The target is a DUF5640 domain-containing protein from Planococcaceae.

Target sequence: MKWMRVLPIVLLTFLLAACGDSQLNLEGEWDANGSDGVAGSFDFKNNDLLTMDFGAMKFSYEWEVKGNQLHIVDKKDGEVKRDYFYEIEQHDKENITLYELDEDGKRVEGATIKLSK

Starting nanobody, numbered sequentially along the chain: QVQLVESGGGLVQAGDSLRLSCAASGLTDSIDYLGWFRQAPGREREFVASINLEDGSTYGTDSVKGRFAISRDNAKNTMYLQMNSLKPEDTAVYYCAAIEMPSLFTFKYYWGQGTQVTVSS

Here is the predicted structure of the unmutated complex.
């Protein structure tokens, strides 16, 4: 009978490092602090609804992320009343800075929102 | 021009009711909320109640919750503050406000001249 050499199988597991521009996940509730000291709570819902709660005043907007930009849309009667664009800087999973963008896509000086969990 | 004129203030006894009115004119599409604020002598102006102009939802601060009710008559462009079970601590000048948020976290206020409410014990 033929002798077969049994080769040991070395299982090499490689952790694939995700090249991650898309670990960004805004979904859920955040503590929000504006650069002028106003505080609130943002809740980014998975149905594209953003609720912003400043205590005495609450706002409901639509939100969308494309790349590193957050687009926030205020609609009235199905029409865009106003919108806002932010550049997203993620420091870690629980800390994000939003930089308001002007019509030319440039950061508006001194207009930031800090989100934290 | 946004103009706000309060009326209905006066002198009342503890436990009485009073209804304030705010006649609003020149409201722009950018106005998101109307509200009532108050300022007692030697104190800072404080929030009392608000109404969302889009959906009509209301909010009142804890010290007035269950006693004060904000409402609006859209046909007359008039906001009201119904004040029930008044206490001496409610003594203040009451201000009507129109509120917009021109950018996120930036609020702009338009104020009336105020109406005095005095509650004696």
């Amino acid at each position: 009978m033929k002798w077969m050499r049994v080769l040991p199988i070395v299982l090499l597991t490689f952790l694939l490092a995700a090249c991650g521009d898309s670990q960004l996940n805004l979904e859920g509730e955040w503590d929000a602090n504006g650069s002028d000291g106003v505080a609130g709570s943002f809740d980014f819902k998975n149905n594209d609804l953003l609720t912003m709660d400043f205590g005495a005043m609450k706002f409901s907007y639509e939100w969308e992320v494309k790349g590193n930009q957050l687009h926030i849309v205020d609609k009235k009667d199905g029409e865009v009343k106003r919108d806002y664009f932010y550049e997203i800087e993620q420091h870690d999973k629980e800390n994000i800075t939003l930089y308001e963008l002007d019509e030319d896509g440039k950061r508006v000086e001194g207009a930031t929102i800090k989100l934290s969990k | 021009q946004v103009q706000l004129v309060e009326s209905g203030g006066g002198l009342v006894q503890a436990g009485d009711s009073l209804r304030l009115s705010c006649a609003a004119s020149g409201l722009t599409d950018s106005i998101d909320y109307l509200g009532w604020f108050r300022q007692a002598p030697g104190r800072e102006r404080e929030f009392v109640a608000s109404i969302n102009l889009e959906d009509g939802s209301t909010y009142g601060t804890d010290s007035v919750k269950g006693r004060f009710a904000i409402s609006r008559d859209n046909a007359k462009n008039t906001m009201y503050l119904q004040m029930n079970s008044l206490k001496p601590e409610d003594t203040a000048v009451y201000y009507c406000a129109a509120i917009e948020m021109p950018s996120l976290f930036t609020f702009k206020y338009y104020w009336g001249q105020g109406t005095q409410v005095t509650v004696s014990s």

All structures and binding changes here are computational predictions, not experimental observations.

Problem: A nanobody variant must at least match the reference, the best design so far. Does Y33->E with F107->N clear that bar?

Solution: No, its predicted binding falls far short. In the starting design, CDR1's Y33 rests on target M57 and F59 and hydrogen-bonds to the K58 backbone, while CDR3's F107 meets target F54, M57 and F59. The variant has no reliable pose, plausibly because polar replacements suit this hydrophobic patch poorly.

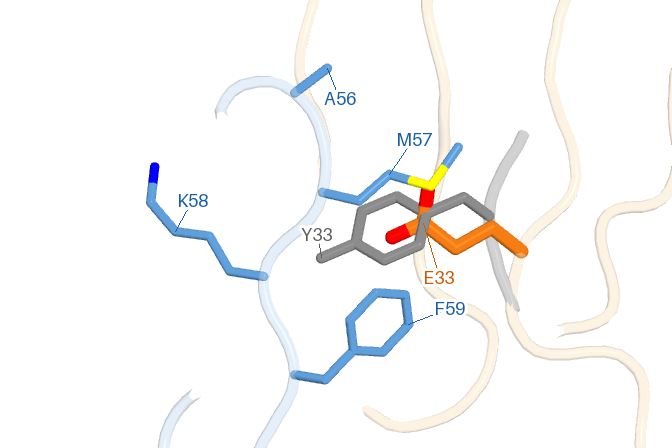
Y33->E near target M57, K58 and F59, with the old side chain gray, the new one orange and target residues blue. Here and below, any dashes link polar atoms that lie close in one sampled model; a bond that most other predictions lack is treated as absent in the text.

Problem: If L104->P and F105->V are the only differences from the reference, does binding stay the same?

Solution: Yes, it is predicted to stay about level, and the reference stands. P104 keeps target M52, Y84 and Y86 but loses Y61, I72 and I113. V105 covers less than phenylalanine, yet still reaches target V38, F42 and F54. Some bulk in this part of CDR3 seems dispensable.

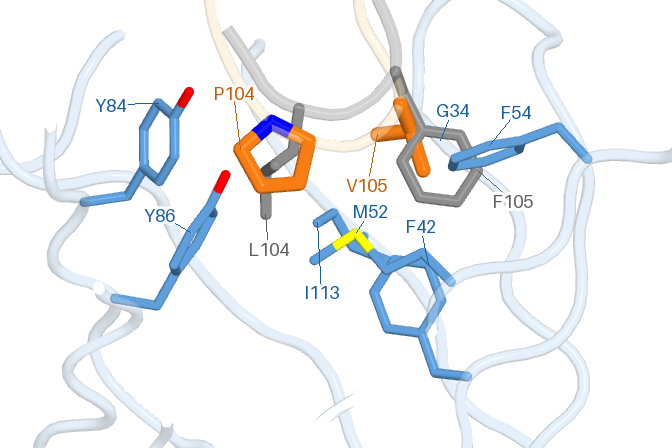
L104->P and F105->V among target F42, M52, F54, Y84 and Y86.

Problem: What is the binding outcome of Y33->H with I99->G?

Solution: A large predicted reduction. Y33 and I99 both lie against target M57 in the reference. Histidine is smaller and more polar than tyrosine, and glycine has no side chain, so that methionine may lose its cover. No dependable pose emerges to test the idea.

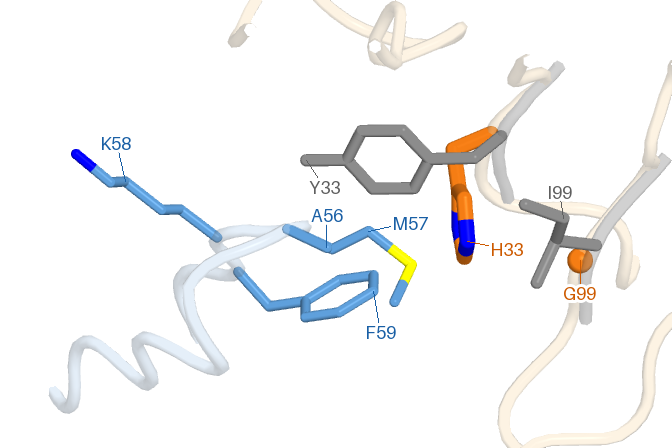
Y33->H and I99->G beside target M57, K58 and F59.

Problem: Is a variant with L104->I and F105->L at least as good as the reference?

Solution: Yes, it surpasses it in the prediction and becomes the new reference. I104 trades target I72 for F42 and keeps M52, Y61, Y84, Y86 and I113. L105 reaches the same target residues as phenylalanine, including V38, F42 and F54. These aliphatic shapes may fit the hydrophobic surface better, though neither substitution can be credited alone.

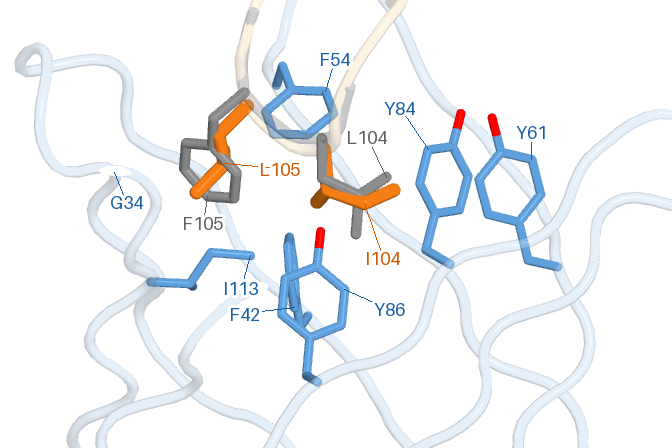
L104->I and F105->L among target F42, F54, Y61, Y84, Y86 and I113.

Problem: Do I104->L and L105->Y leave binding unchanged?

Solution: No, it is expected to decrease. L104 returns from target F42 to I72. Y105 leaves target V38, F42 and F54 and hydrogen-bonds to E100, while the nanobody's S103 loses its own bond to that glutamate. The hydroxyl may draw the ring off the hydrophobic surface.

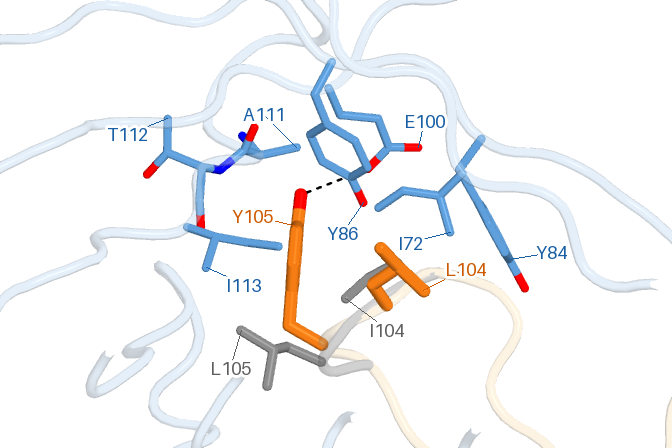
I104->L and L105->Y near target I72, Y84, Y86, E100 and A111.

Problem: What do S50->R and P102->K do to binding?

Solution: The model predicts a reduction. In CDR2, R50 bonds to the target's A56 backbone as serine does, and K102, like proline, only grazes target Y84. Elsewhere, the nanobody's Y59, L105 and F107 lose target G55, A32 and V38, respectively. The long cationic side chains find no new partners and may shift the loops.

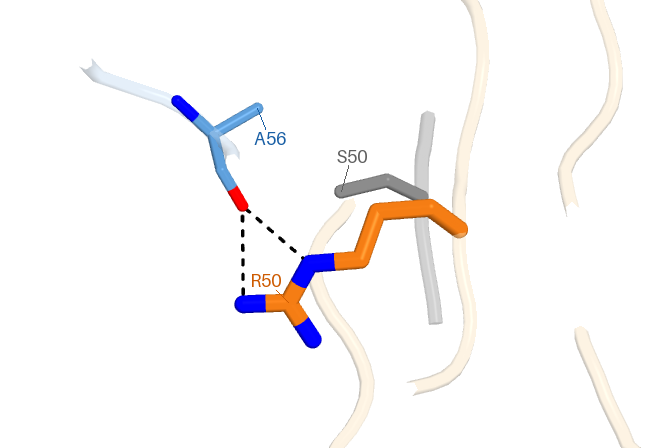
S50->R beside target A56.

Problem: Does Y59->N with I104->V measure up to the reference?

Solution: No, it falls short in the prediction. CDR2's Y59 lies over target G55 and A56, whereas N59 offers just a hydrogen bond to the G55 backbone. The shorter V104 loses target Y61 but gains a backbone bond to Y86. The new bonds apparently cannot repay the lost packing.

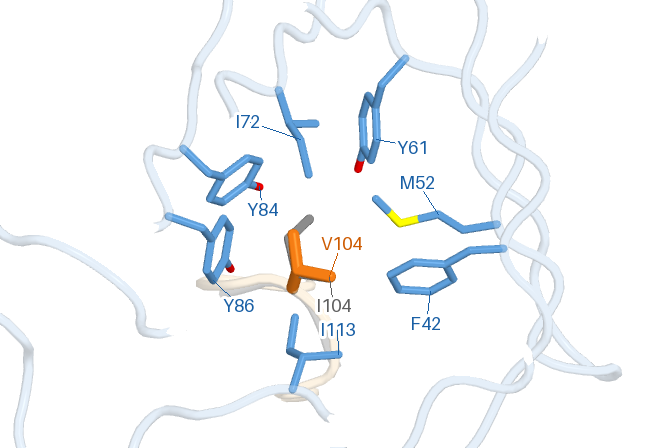
I104->V among target F42, M52, Y61, Y84 and Y86.

Problem: With Y33->L and F107->L, does binding remain the same?

Solution: No, computed binding drops sharply. L33 retains target M57 and F59 but loses the K58 backbone bond, and L107 gives up target V38 and M57. The nanobody's S50 also loses its bond to target A56. Hydrophobicity alone seems insufficient at one or both positions.

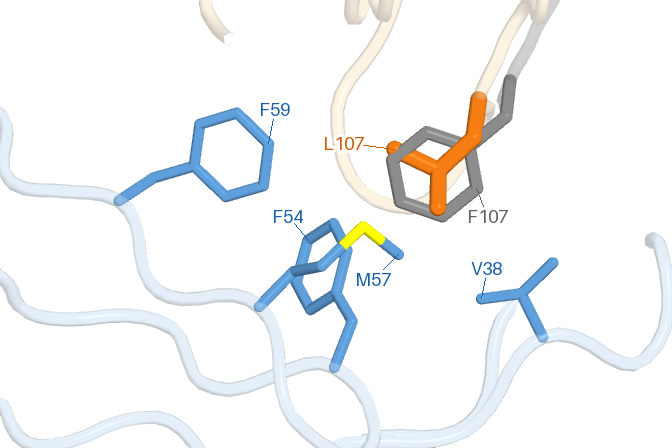
F107->L near target V38, F54, M57 and F59.

Problem: What is the binding outcome of S103->A with F107->P?

Solution: A steep predicted reduction, with no trustworthy pose. Alanine lacks the hydroxyl that links S103 to target E100. Proline removes the ring lying against target V38, F54, M57 and F59, and may also distort CDR3.

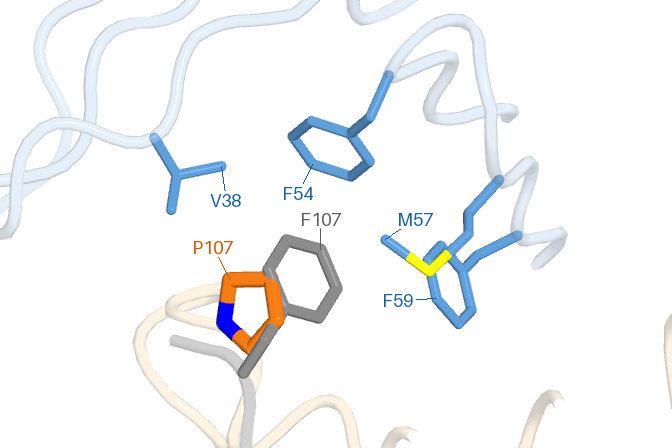
F107->P near target V38, F54, M57 and F59.

Problem: Does a variant carrying D32->T and L105->I match or beat the reference?

Solution: No, it is predicted to be far weaker. CDR1's D32 forms salt bridges with target K81 and R82, which neutral T32 only brushes. I105 loses target A32, N33 and A39, and the bond from S103 to target E100 disappears. Lost charge pairing is a plausible cause, though it is not isolated.

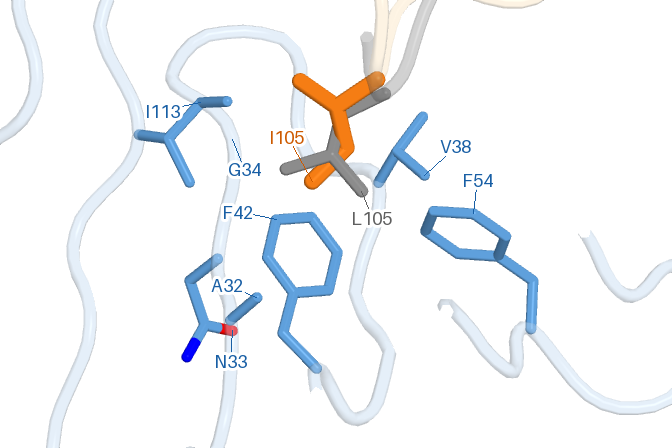
L105->I among target A32, N33, V38, F42 and F54.

Problem: If only Y33->W and F107->L change, does binding hold steady?

Solution: No, a large decrease is predicted. W33 preserves tyrosine's packing on target M57 and F59 and its K58 backbone bond. L107, however, keeps only a faint touch on target V38 and M57, which points toward position 107 as the likelier cause.

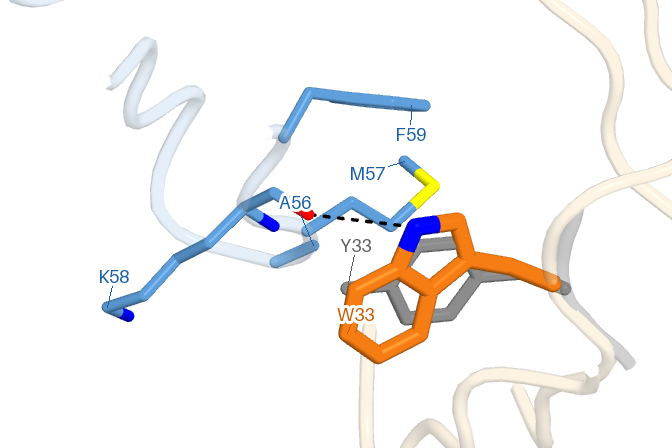
Y33->W beside target M57, K58 and F59.

Problem: How does binding respond to T106->H with F107->V?

Solution: With a large modelled reduction. H106 turns a glancing contact with target D36 into a hydrogen bond, but V107 reaches only target M57, abandoning V38, F54 and F59. The added bond seems a poor exchange for the ring.

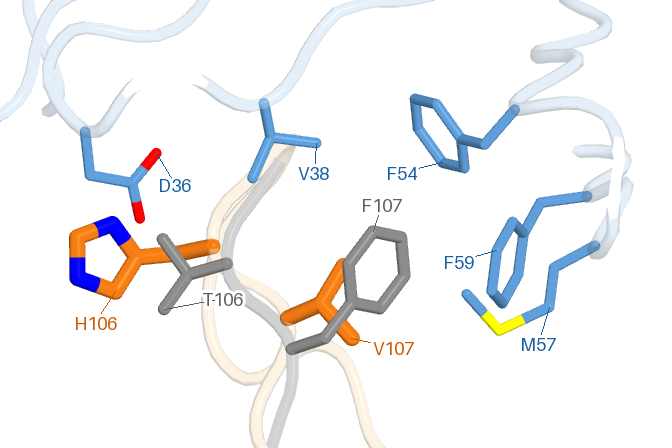
T106->H and F107->V near target D36, V38, F54, M57 and F59.

Problem: Does D32->W with F107->Y reach the standard of the reference?

Solution: No, the prediction puts it far below. W32 lies against target F59, Y61 and R82 but cannot form salt bridges, although the nanobody's E54 now pairs with R82. Y107 loses target F54 and F59, suggesting that even an added hydroxyl can unsettle this ring.

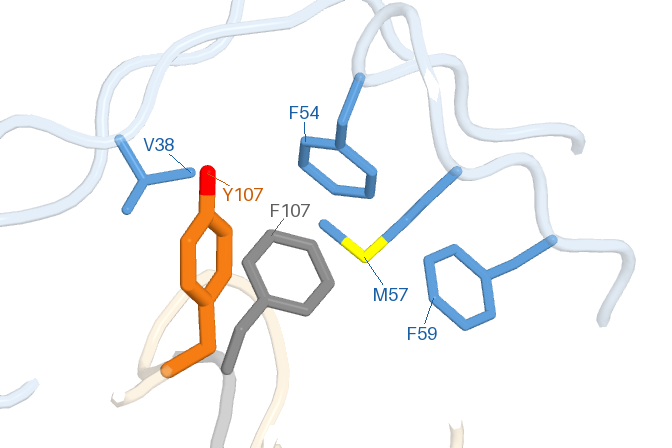
F107->Y near target V38, F54, M57 and F59.

Problem: Is binding the same after L105->M and F107->A?

Solution: No, it is expected to fall steeply. M105 reaches all of leucine's partners, whereas A107 has no stable contact with the target. The nanobody's M101 and S103 also lose target Y61 and E100, respectively. The missing phenyl ring is again the likelier cause.

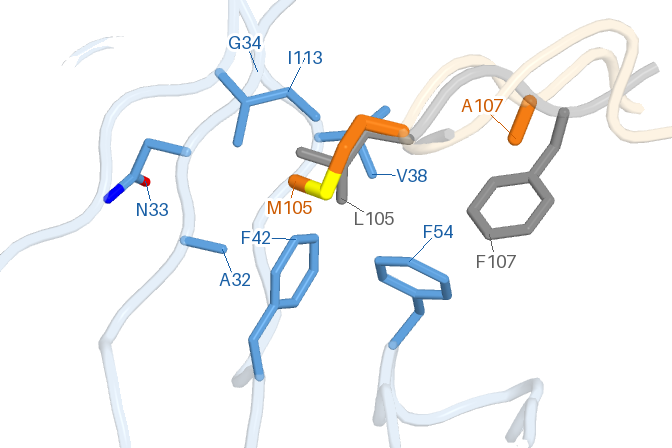
L105->M and F107->A among target G34, V38, F42, F54, M57 and F59.

Problem: What is the binding outcome of L105->I with Y109->R?

Solution: A large predicted reduction, without a credible pose. Isoleucine keeps position 105 hydrophobic, and Y109 only skims target M57 in the reference, so the contacts do not explain the size of the loss.

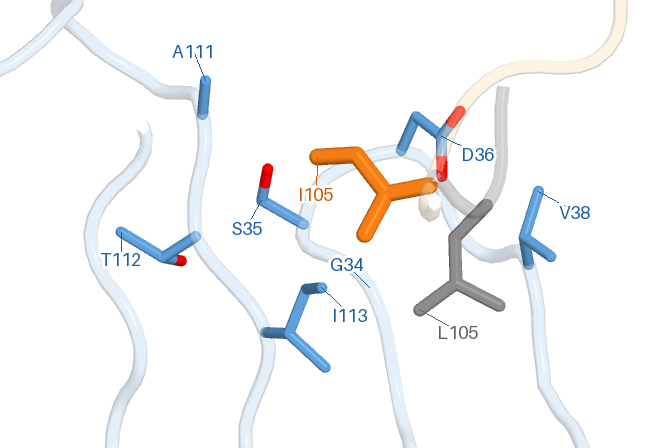
L105->I near target G34, D36, V38 and I113.

Problem: Does S103->R with L105->A at least equal the reference?

Solution: Yes, it is predicted to surpass it and becomes the new reference. R103 replaces serine's hydrogen bond to target E100 with a salt bridge and also packs against E100 and A111. A105 retains only target V38 and F54. Charge pairing may outweigh the lost packing, or alanine may give the loop room to settle; this round cannot separate the two.

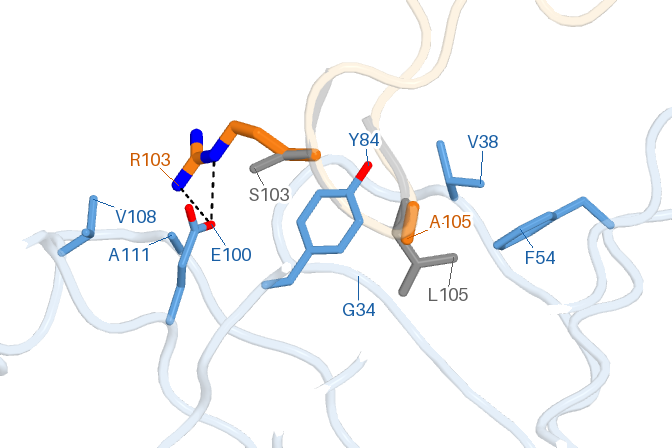
S103->R and L105->A near target V38, F54, E100 and A111.

Problem: Do I104->P and A105->N leave binding where it is?

Solution: No, predicted binding decreases. P104 keeps target M52 and Y84 but loses F42, Y61, Y86 and I113. N105 adds packing and a bond to the target's V38 backbone, while T106 loses its bond to target D36. Proline is tolerated earlier alongside V105, so the cost may come from displacing isoleucine, from the polar neighbor, or both.

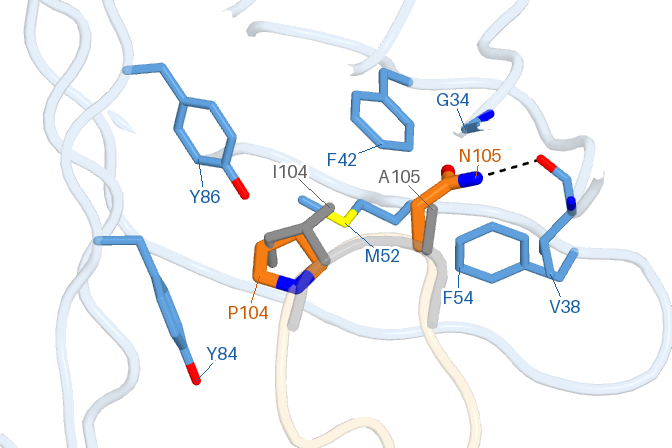
I104->P and A105->N among target V38, F42, M52, F54, Y84 and Y86.

The best design comes from round 16. It carries S103->R, L104->I and F105->A, has a confidently modelled interface, and is predicted to bind far better than the start.

Final nanobody: QVQLVESGGGLVQAGDSLRLSCAASGLTDSIDYLGWFRQAPGREREFVASINLEDGSTYGTDSVKGRFAISRDNAKNTMYLQMNSLKPEDTAVYYCAAIEMPRIATFKYYWGQGTQVTVSS

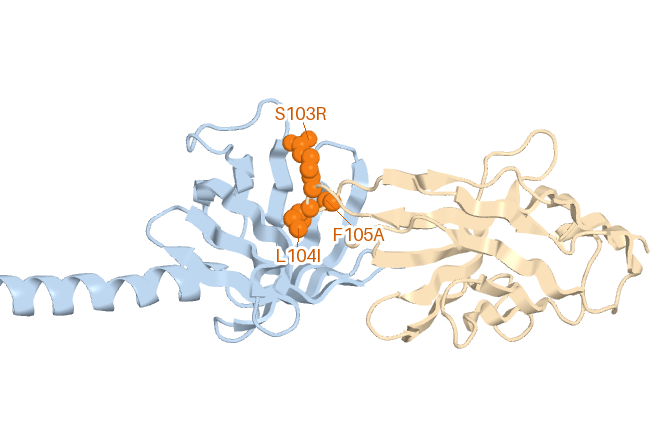
The final complex, with the target pale blue, the nanobody pale orange and side chains that differ from the start as orange spheres.

The predictions favor a nanobody that covers the target's hydrophobic surface and pairs with the charges around it. They favor keeping F107 against target V38, F54, M57 and F59, and Y33 against M57, F59 and the K58 backbone. Every variant replacing either fares far worse, though always with a second substitution present. The nanobody's I99 and M101 add nonpolar cover nearby, while S50 and Y59 hold the target's loop around A56.

Isoleucine is the favored choice at position 104, facing target F42, M52, Y61, Y84, Y86 and I113. Position 105 needs little bulk, with alanine serving well beside R103, but the variants with polar tyrosine or asparagine there lose ground. For charge pairing, the predictions favor R103 opposite target E100 and D32 opposite target R82. They discourage adding charges that have no partner and trading established hydrophobic packing for an extra hydrogen bond.